# Shaping a nanobody loop against a halobacterial YcfA protein

How can one antibody loop satisfy a surface that is part oily and part polar? This site on a YcfA family protein from Halobacteria mixes tryptophan, methionine and proline with arginine, histidine and exposed backbone. A binder has to cover the nonpolar groups without stranding the polar ones.

The target sequence: MGRRRYSGEDVRKVLVNHGPFYVDRIRGDHYILRWEPPADHDSSSRTVPVPDHDDLSTGTLRAIGEQAGMKDFQAFLDWLDRNS

The starting nanobody: QVQLQESGGGLVQPGGSLRLSCAASGFTSSNLVMGWFRQAPGKEREFVAASDWSDGRTNYADSVKGRFTISTDNAKNTVYLQMNSLNSGDTAVYYCAANLWINGPMNLRSLYVYWGQGTQVTVSS

Modelled complex:
């Protein structure tokens, strides 16, 4: 199946538009996405570096999904497909 | 400030019923998935049921299908969990939670980013 492609731009846009993240900053060729809990909640913040590349590797996609909190890789890919 | 407040827990006999409520406030978006999780002593917090406020879709854990019903009152920003035919396996602290992911899986605990403080449900004879 190695034909499914995910660009960094597409992944970033889905995470921002359909997930809880915002672009915090750009560092080199990476967009640093963040979500922070409200100040009065005891929840961990999340930081998700997303490379600005045309064709992200499976390993990179897995790391992005895990850092975003989507602890099921196939669910992450399915979610990206539904919202692309 | 976002707040979730559960109520309605208590002691009930096997076969009995309870209705839990969760009042939500401080949210700025109507794209909310509200869920119920539960945690028994010595176990991990597990998914029970969820409702997407935008379209009315629901999801239930297999262990509660047919016995539990989730519903909403959007005018009161409140989600309910009607629990029927309770048994000892339902004894747990029940948590209300909110999930901000649009079109995401409803049963993944890690996507729920706001949590209430919990309400105890105890099923004993």
């Amino acid at each position: 199946m190695g034909r499914r492609r995910y660009s960094g731009e597409d992944v970033r846009k889905v995470l921002v538009n359909h997930g809880p993240f915002y672009v915090d900053r750009i560092r080199g060729d990476h967009y640093i996405l963040r979500w922070e809990p409200p100040a009065d909640h005891d929840s961990s913040s999340r930081t998700v570096p997303v490379p600005d590349h045309d064709d992200l590797s499976t390993g990179t996609l897995r790391a992005i999904g895990e850092q975003a909190g989507m602890k099921d890789f196939q669910a992450f890919l399915d979610w990206l497909d539904r919202n692309s | 400030q976002v707040q979730l407040q559960e109520s309605g827990g208590g002691l009930v006999q096997p076969g009995g019923s309870l209705r839990l409520s969760c009042a939500a406030s401080g949210f700025t978006s109507s794209n909310l998935v509200m869920g119920w999780f539960r945690q028994a002593p010595g176990k991990e917090r597990e998914f029970v049921a969820a409702s997407d406020w935008s379209d009315g879709r629901t999801n239930y854990a297999d262990s509660v299908k047919g016995r539990f019903t989730i519903s909403t009152d959007n005018a009161k920003n409140t989600v309910y969990l009607q629990m029927n035919s309770l048994n000892s396996g339902d004894t747990a602290v029940y948590y209300c939670a909110a999930n901000l992911w649009i079109n995401g899986p409803m049963n993944l605990r890690s996507l729920y980013v706001y949590w209430g403080q919990g309400t105890q449900v105890t099923v004993s004879s």

Residues are numbered sequentially along each chain, not by an antibody scheme. All structures and binding effects here are model predictions, not experimental findings. Each trial mutates the best nanobody so far, called the reference, and is compared with it.

## The CDR3 loop against Trp79

What happens when W101F and I102K go in together? The nanobody's Trp101 sits among target Leu15, Pro20, Phe21, Ala68, Met70 and Trp79. Its neighbor Ile102 rests on target His18 and makes backbone hydrogen bonds to His18 and Trp79.

The modelled interaction gets stronger, and both mutations enter the reference. Phe101 gives up Leu15 and Ala68 but keeps the other partners, while Lys102 preserves the contacts of isoleucine. The smaller ring may fit more comfortably, though neither mutation can be credited alone.

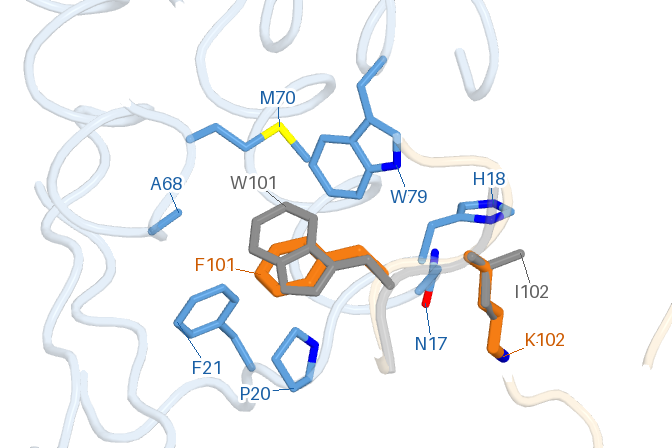
W101F and I102K near target His18, Phe21 and Trp79, with old side chains gray, new ones orange and target residues blue. Here and below, any dashes link polar atoms that lie close in one sampled model; the description keeps to bonds found in a majority of the models.

What does G104R do? The nanobody's Gly104 only grazes target Trp79 and Arg82.

The mutation is predicted to be strongly deleterious, leaving no reliable binding pose. Glycine may supply a backbone turn, or a close approach, that arginine cannot.

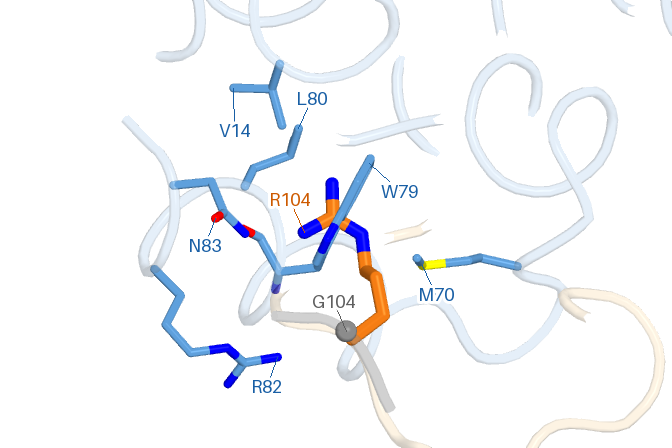
G104R laid onto the reference pose, near target Trp79, Arg82 and Asn83.

## Beside Gly69 and Met70

How does L111P fare, given that the nanobody's Leu111 leans on target Met70?

The modelled interaction gets much weaker. Pro111 loses Met70 and just brushes target Gly69, and a new contact between Phe101 and target Ala68 does not compensate. Proline probably lacks the reach and may also constrain the loop.

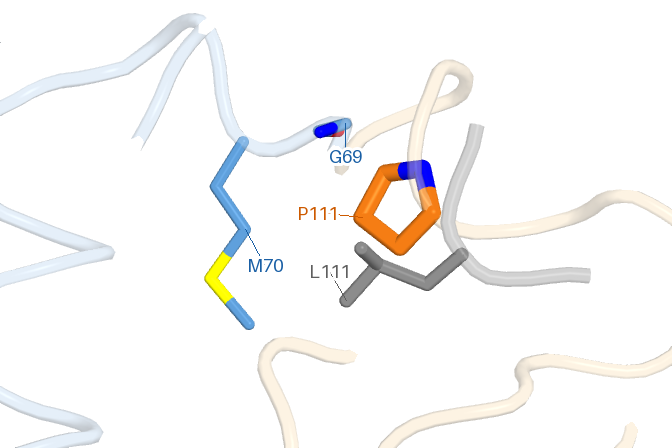
L111P beside target Gly69 and Met70.

What about L111Y, which offers target Met70 an aromatic ring in place of that leucine?

This is also predicted to be highly deleterious, and the pose becomes uncertain. With a shorter and a bulkier residue both losing ground, leucine's size and shape seem to matter.

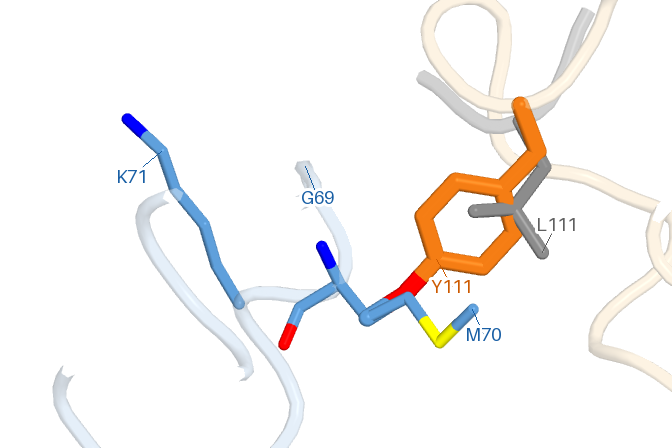
L111Y with target Gly69, Met70 and Lys71.

Next door, what is the effect of S110I? The nanobody's Ser110 lies against target Gly69, hydrogen-bonds to that residue's backbone, and uses its own backbone to bond with target Arg46.

The modelled interaction weakens sharply, with no dependable pose. Isoleucine lacks the hydroxyl and adds branched bulk, a likely mismatch so close to the target's backbone.

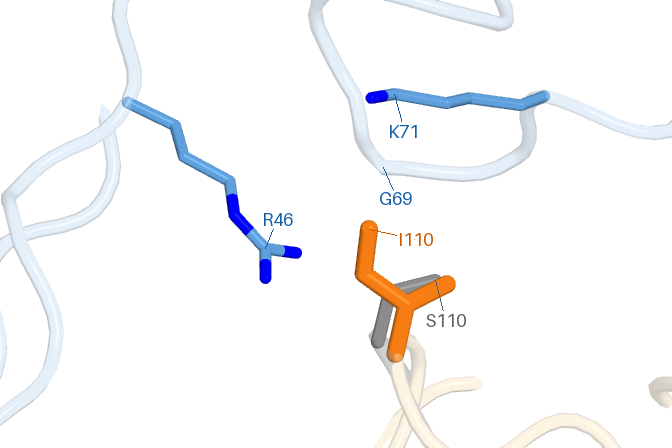
S110I with target Arg46, Gly69 and Lys71.

## From the Pro38 edge to the Phe21 patch

What follows from pairing G104V with Y114S? The nanobody's Gly104 skims target Trp79 and Arg82, while Tyr114 lies on target Pro38 and His41.

The pair is predicted to be very deleterious, and no trustworthy pose emerges. Valine could hinder the loop as arginine may have, but the loss of the tyrosine ring could also contribute.

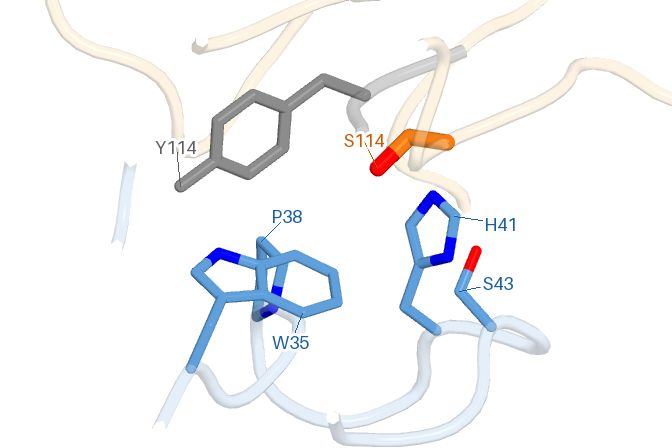
Y114S with target Trp35, Pro38 and His41.

How does F101M play out? The nanobody's Phe101 nestles against target Pro20, Phe21, Met70 and Trp79.

A much weaker modelled interaction results, without a convincing pose. Methionine is hydrophobic, but its flexible chain probably cannot replace a flat ring among these largely cyclic side chains.

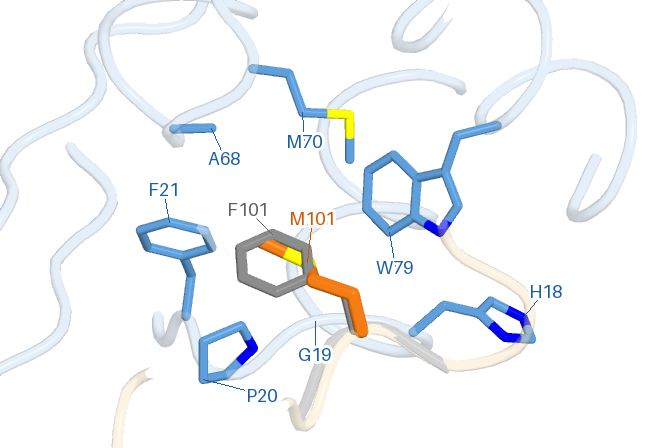
F101M among target Pro20, Phe21, Met70 and Trp79.

And F101I, which presents the same target patch with a branched side chain instead of the ring?

Again the prediction is strongly deleterious and the pose is in doubt. Tryptophan and phenylalanine both support a defined complex while two nonaromatic residues do not, suggesting that hydrophobicity alone is not enough.

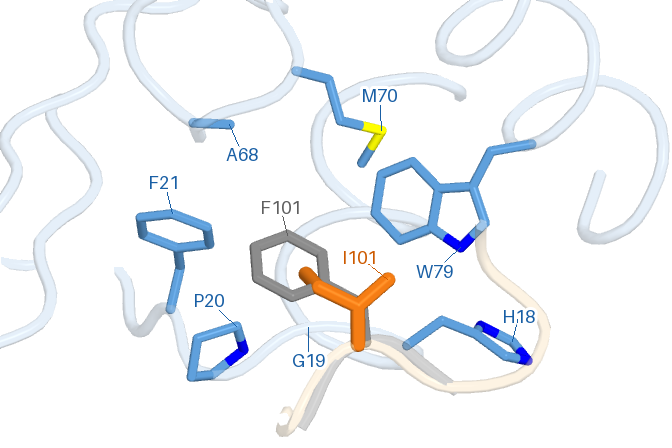
F101I among target Pro20, Phe21, Met70 and Trp79.

## Around Trp35

What does V113M change, where the nanobody's Val113 touches only target Trp35?

The mutation is predicted to be beneficial and joins the reference. Met113 keeps Trp35 and also reaches target Pro20 and Arg46, while the nanobody's Tyr114 gains a hydrogen bond to Trp35. The longer, pliable chain appears to fill space that valine leaves empty.

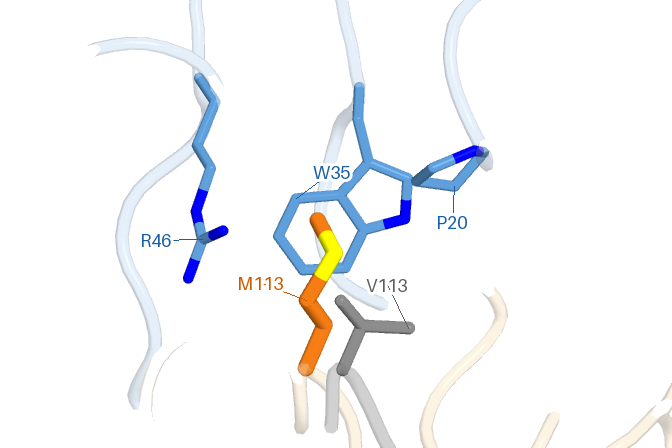
V113M with target Pro20, Trp35 and Arg46.

How do two new charges, P105D and Y114R, behave together? The nanobody's Pro105 rests on target Met70. Tyr114 bonds to target Trp35 and packs against it, Pro38 and His41.

The modelled interaction gets far weaker, and the nanobody cannot be placed reliably. Aspartate would be an awkward neighbor for methionine, but this trial alone cannot separate the mutations.

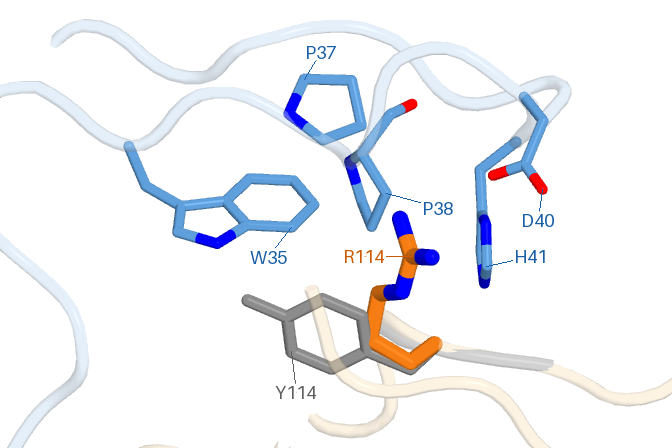
Y114R laid onto the reference pose, near target Trp35, Pro38, Asp40 and His41.

## From Asn83 back to Gly69

What comes of N103G? The nanobody's Asn103 hydrogen-bonds to target Asn83 and, through its backbone, to target Arg82.

The change is predicted to be neutral, so the reference keeps asparagine. Gly103 retains the Arg82 bond and loses the Asn83 one, while Phe101 picks up target Ala68. The side-chain bond seems to add little, perhaps because water can substitute for it.

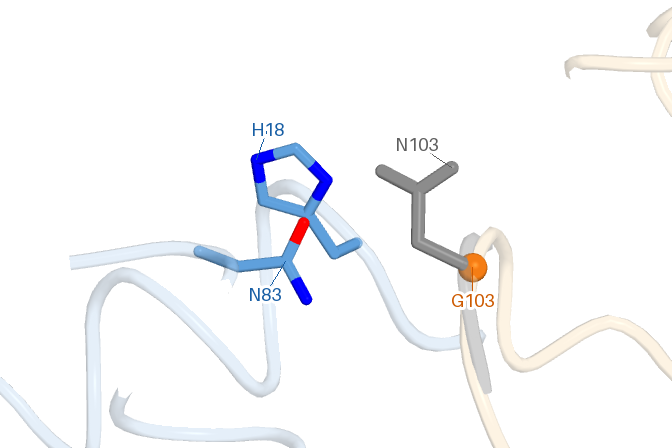
N103G with target His18 and Asn83.

Where does combining P105L and S110Y lead? Pro105 is the nanobody residue resting on target Met70, and Ser110 bonds to target Arg46 and Gly69.

The modelled interaction is greatly weakened, and the pose shifts. Leu105 leaves Met70 and only skims target Arg82. Tyr110 keeps the Arg46 bond but trades Gly69 for target Lys71, and the nanobody's Leu111 also loses touch with Gly69. The added bulk may push the loop out of place.

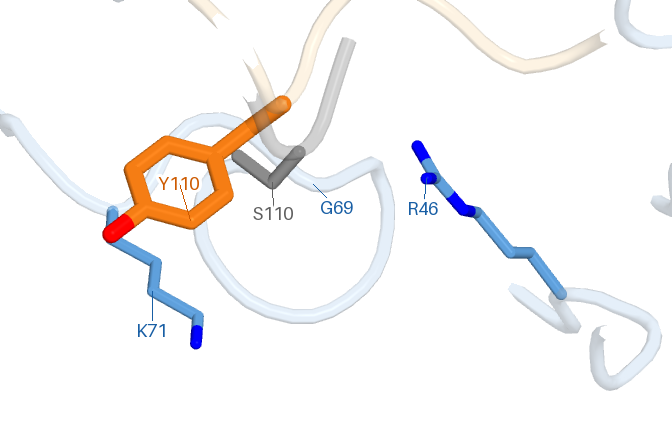
S110Y, from the double mutant, with target Arg46, Gly69 and Lys71.

What does S110Y do alone, replacing the serine that meets target Arg46 and Gly69?

It is predicted to be deleterious, though less so than the pair, which implies that P105L adds a cost. Tyr110 holds the backbone bond to Arg46 but loses both the packing and the bond with Gly69. Its hydroxyl probably sits too far out to do serine's job.

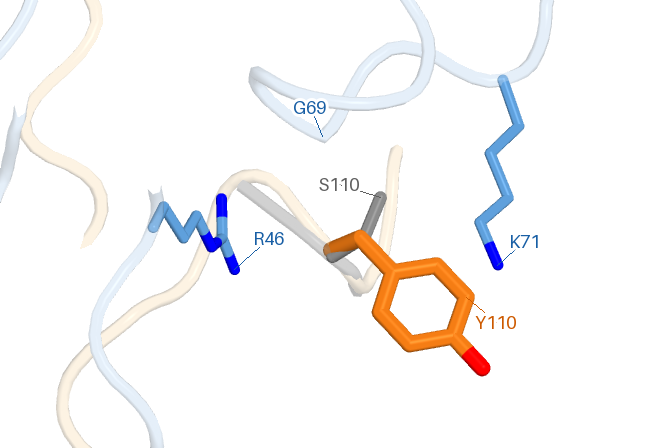
S110Y alone, with target Arg46, Gly69 and Lys71.

## The Pro38 edge and neighboring loops

How does Y114R fare by itself, removing the tyrosine that meets target Trp35, Pro38 and His41?

The modelled interaction is about unchanged, and the reference stands. Arg114 keeps only Pro38, while Phe101 again touches target Ala68. The tyrosine's extra contacts look dispensable, which points to P105D as the main liability in the earlier charged pair.

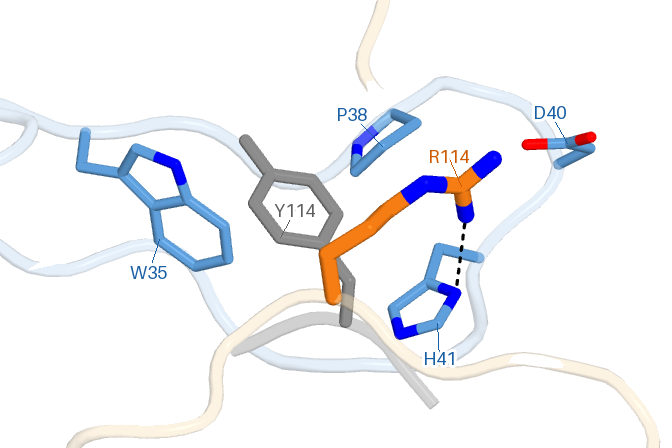
Y114R with target Trp35, Pro38, Asp40 and His41.

What about S29L in CDR1, where the nanobody's Ser29 has no lasting contact with the target?

The modelled interaction gets much stronger, and this becomes the reference. Leu29 makes no lasting target contact either. Elsewhere, the nanobody's Val2, Leu100 and Phe101 gain target Pro38, Trp35 and Ala68, respectively, while Leu111 loses Gly69 and Tyr114 loses its bond to Trp35. Leucine might help organize the nanobody's loops, but the contacts do not establish why the gain is so large.

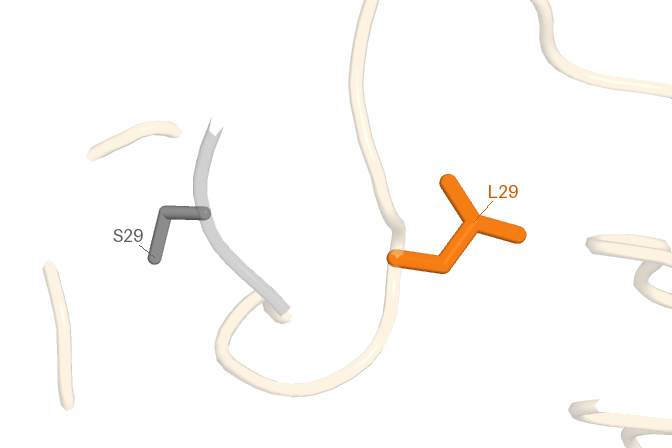
S29L, with the old nanobody laid onto the new pose and no target residue near enough to draw.

What happens with P105D and Y114L? The nanobody's Pro105 still rests on target Met70, and Tyr114 now packs only on target Pro38.

The combination is predicted to be severely deleterious. The nanobody adopts a different pose, with neither new residue holding a steady target contact. P105D is again the likelier cause, although Y114L is not tested alone.

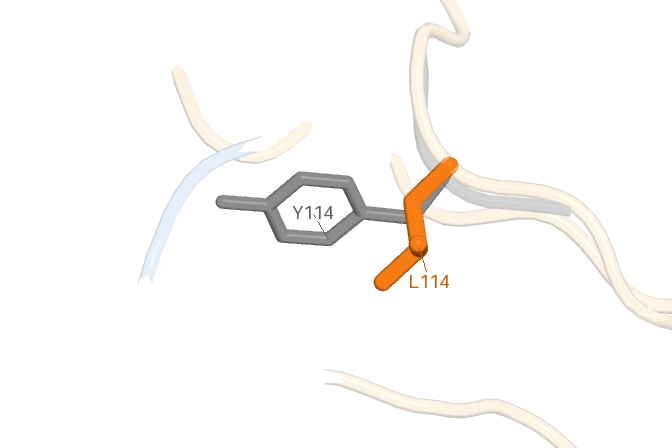
Y114L, with the old nanobody laid onto the new pose and no target residue near enough to draw.

## The interface as a whole

The best design carries S29L, W101F, I102K and V113M. Its modelled interaction is much stronger than that of the starting nanobody, and its interface is predicted with confidence.

Its sequence: QVQLQESGGGLVQPGGSLRLSCAASGFTLSNLVMGWFRQAPGKEREFVAASDWSDGRTNYADSVKGRFTISTDNAKNTVYLQMNSLNSGDTAVYYCAANLFKNGPMNLRSLYMYWGQGTQVTVSS

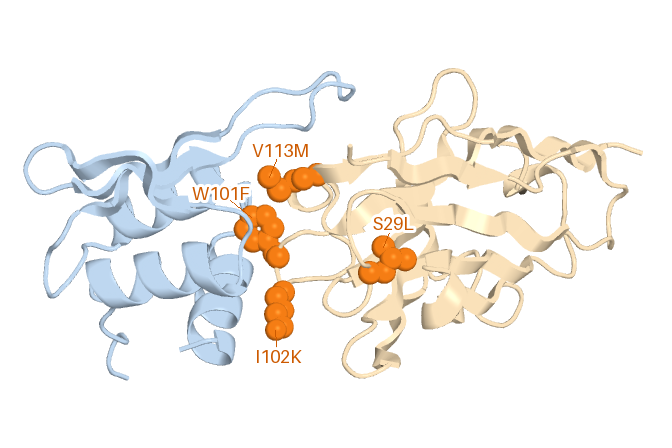
The final complex, with the target pale blue, the nanobody pale orange and the mutated side chains as orange spheres.

The predictions favor a CDR3 built around an aromatic ring at 101, facing target Pro20, Phe21, Met70 and Trp79. Pro105 and Leu111 cover target Met70, while a long, flexible methionine at 113 spans target Pro20, Trp35 and Arg46. Position 110 is best served by a small serine that can bond to the backbone of target Gly69, and 104 by glycine. Away from the contact surface, leucine is favored at 29.

There is more latitude at 102 and 103, whose backbone bonds survive the substitutions tried, and at 114, which accepts arginine. The changes to avoid, according to the predictions, are removing the ring at 101, adding bulk at 104 or 110, putting proline or tyrosine at 111 and, on the less direct evidence of paired mutations, replacing Pro105.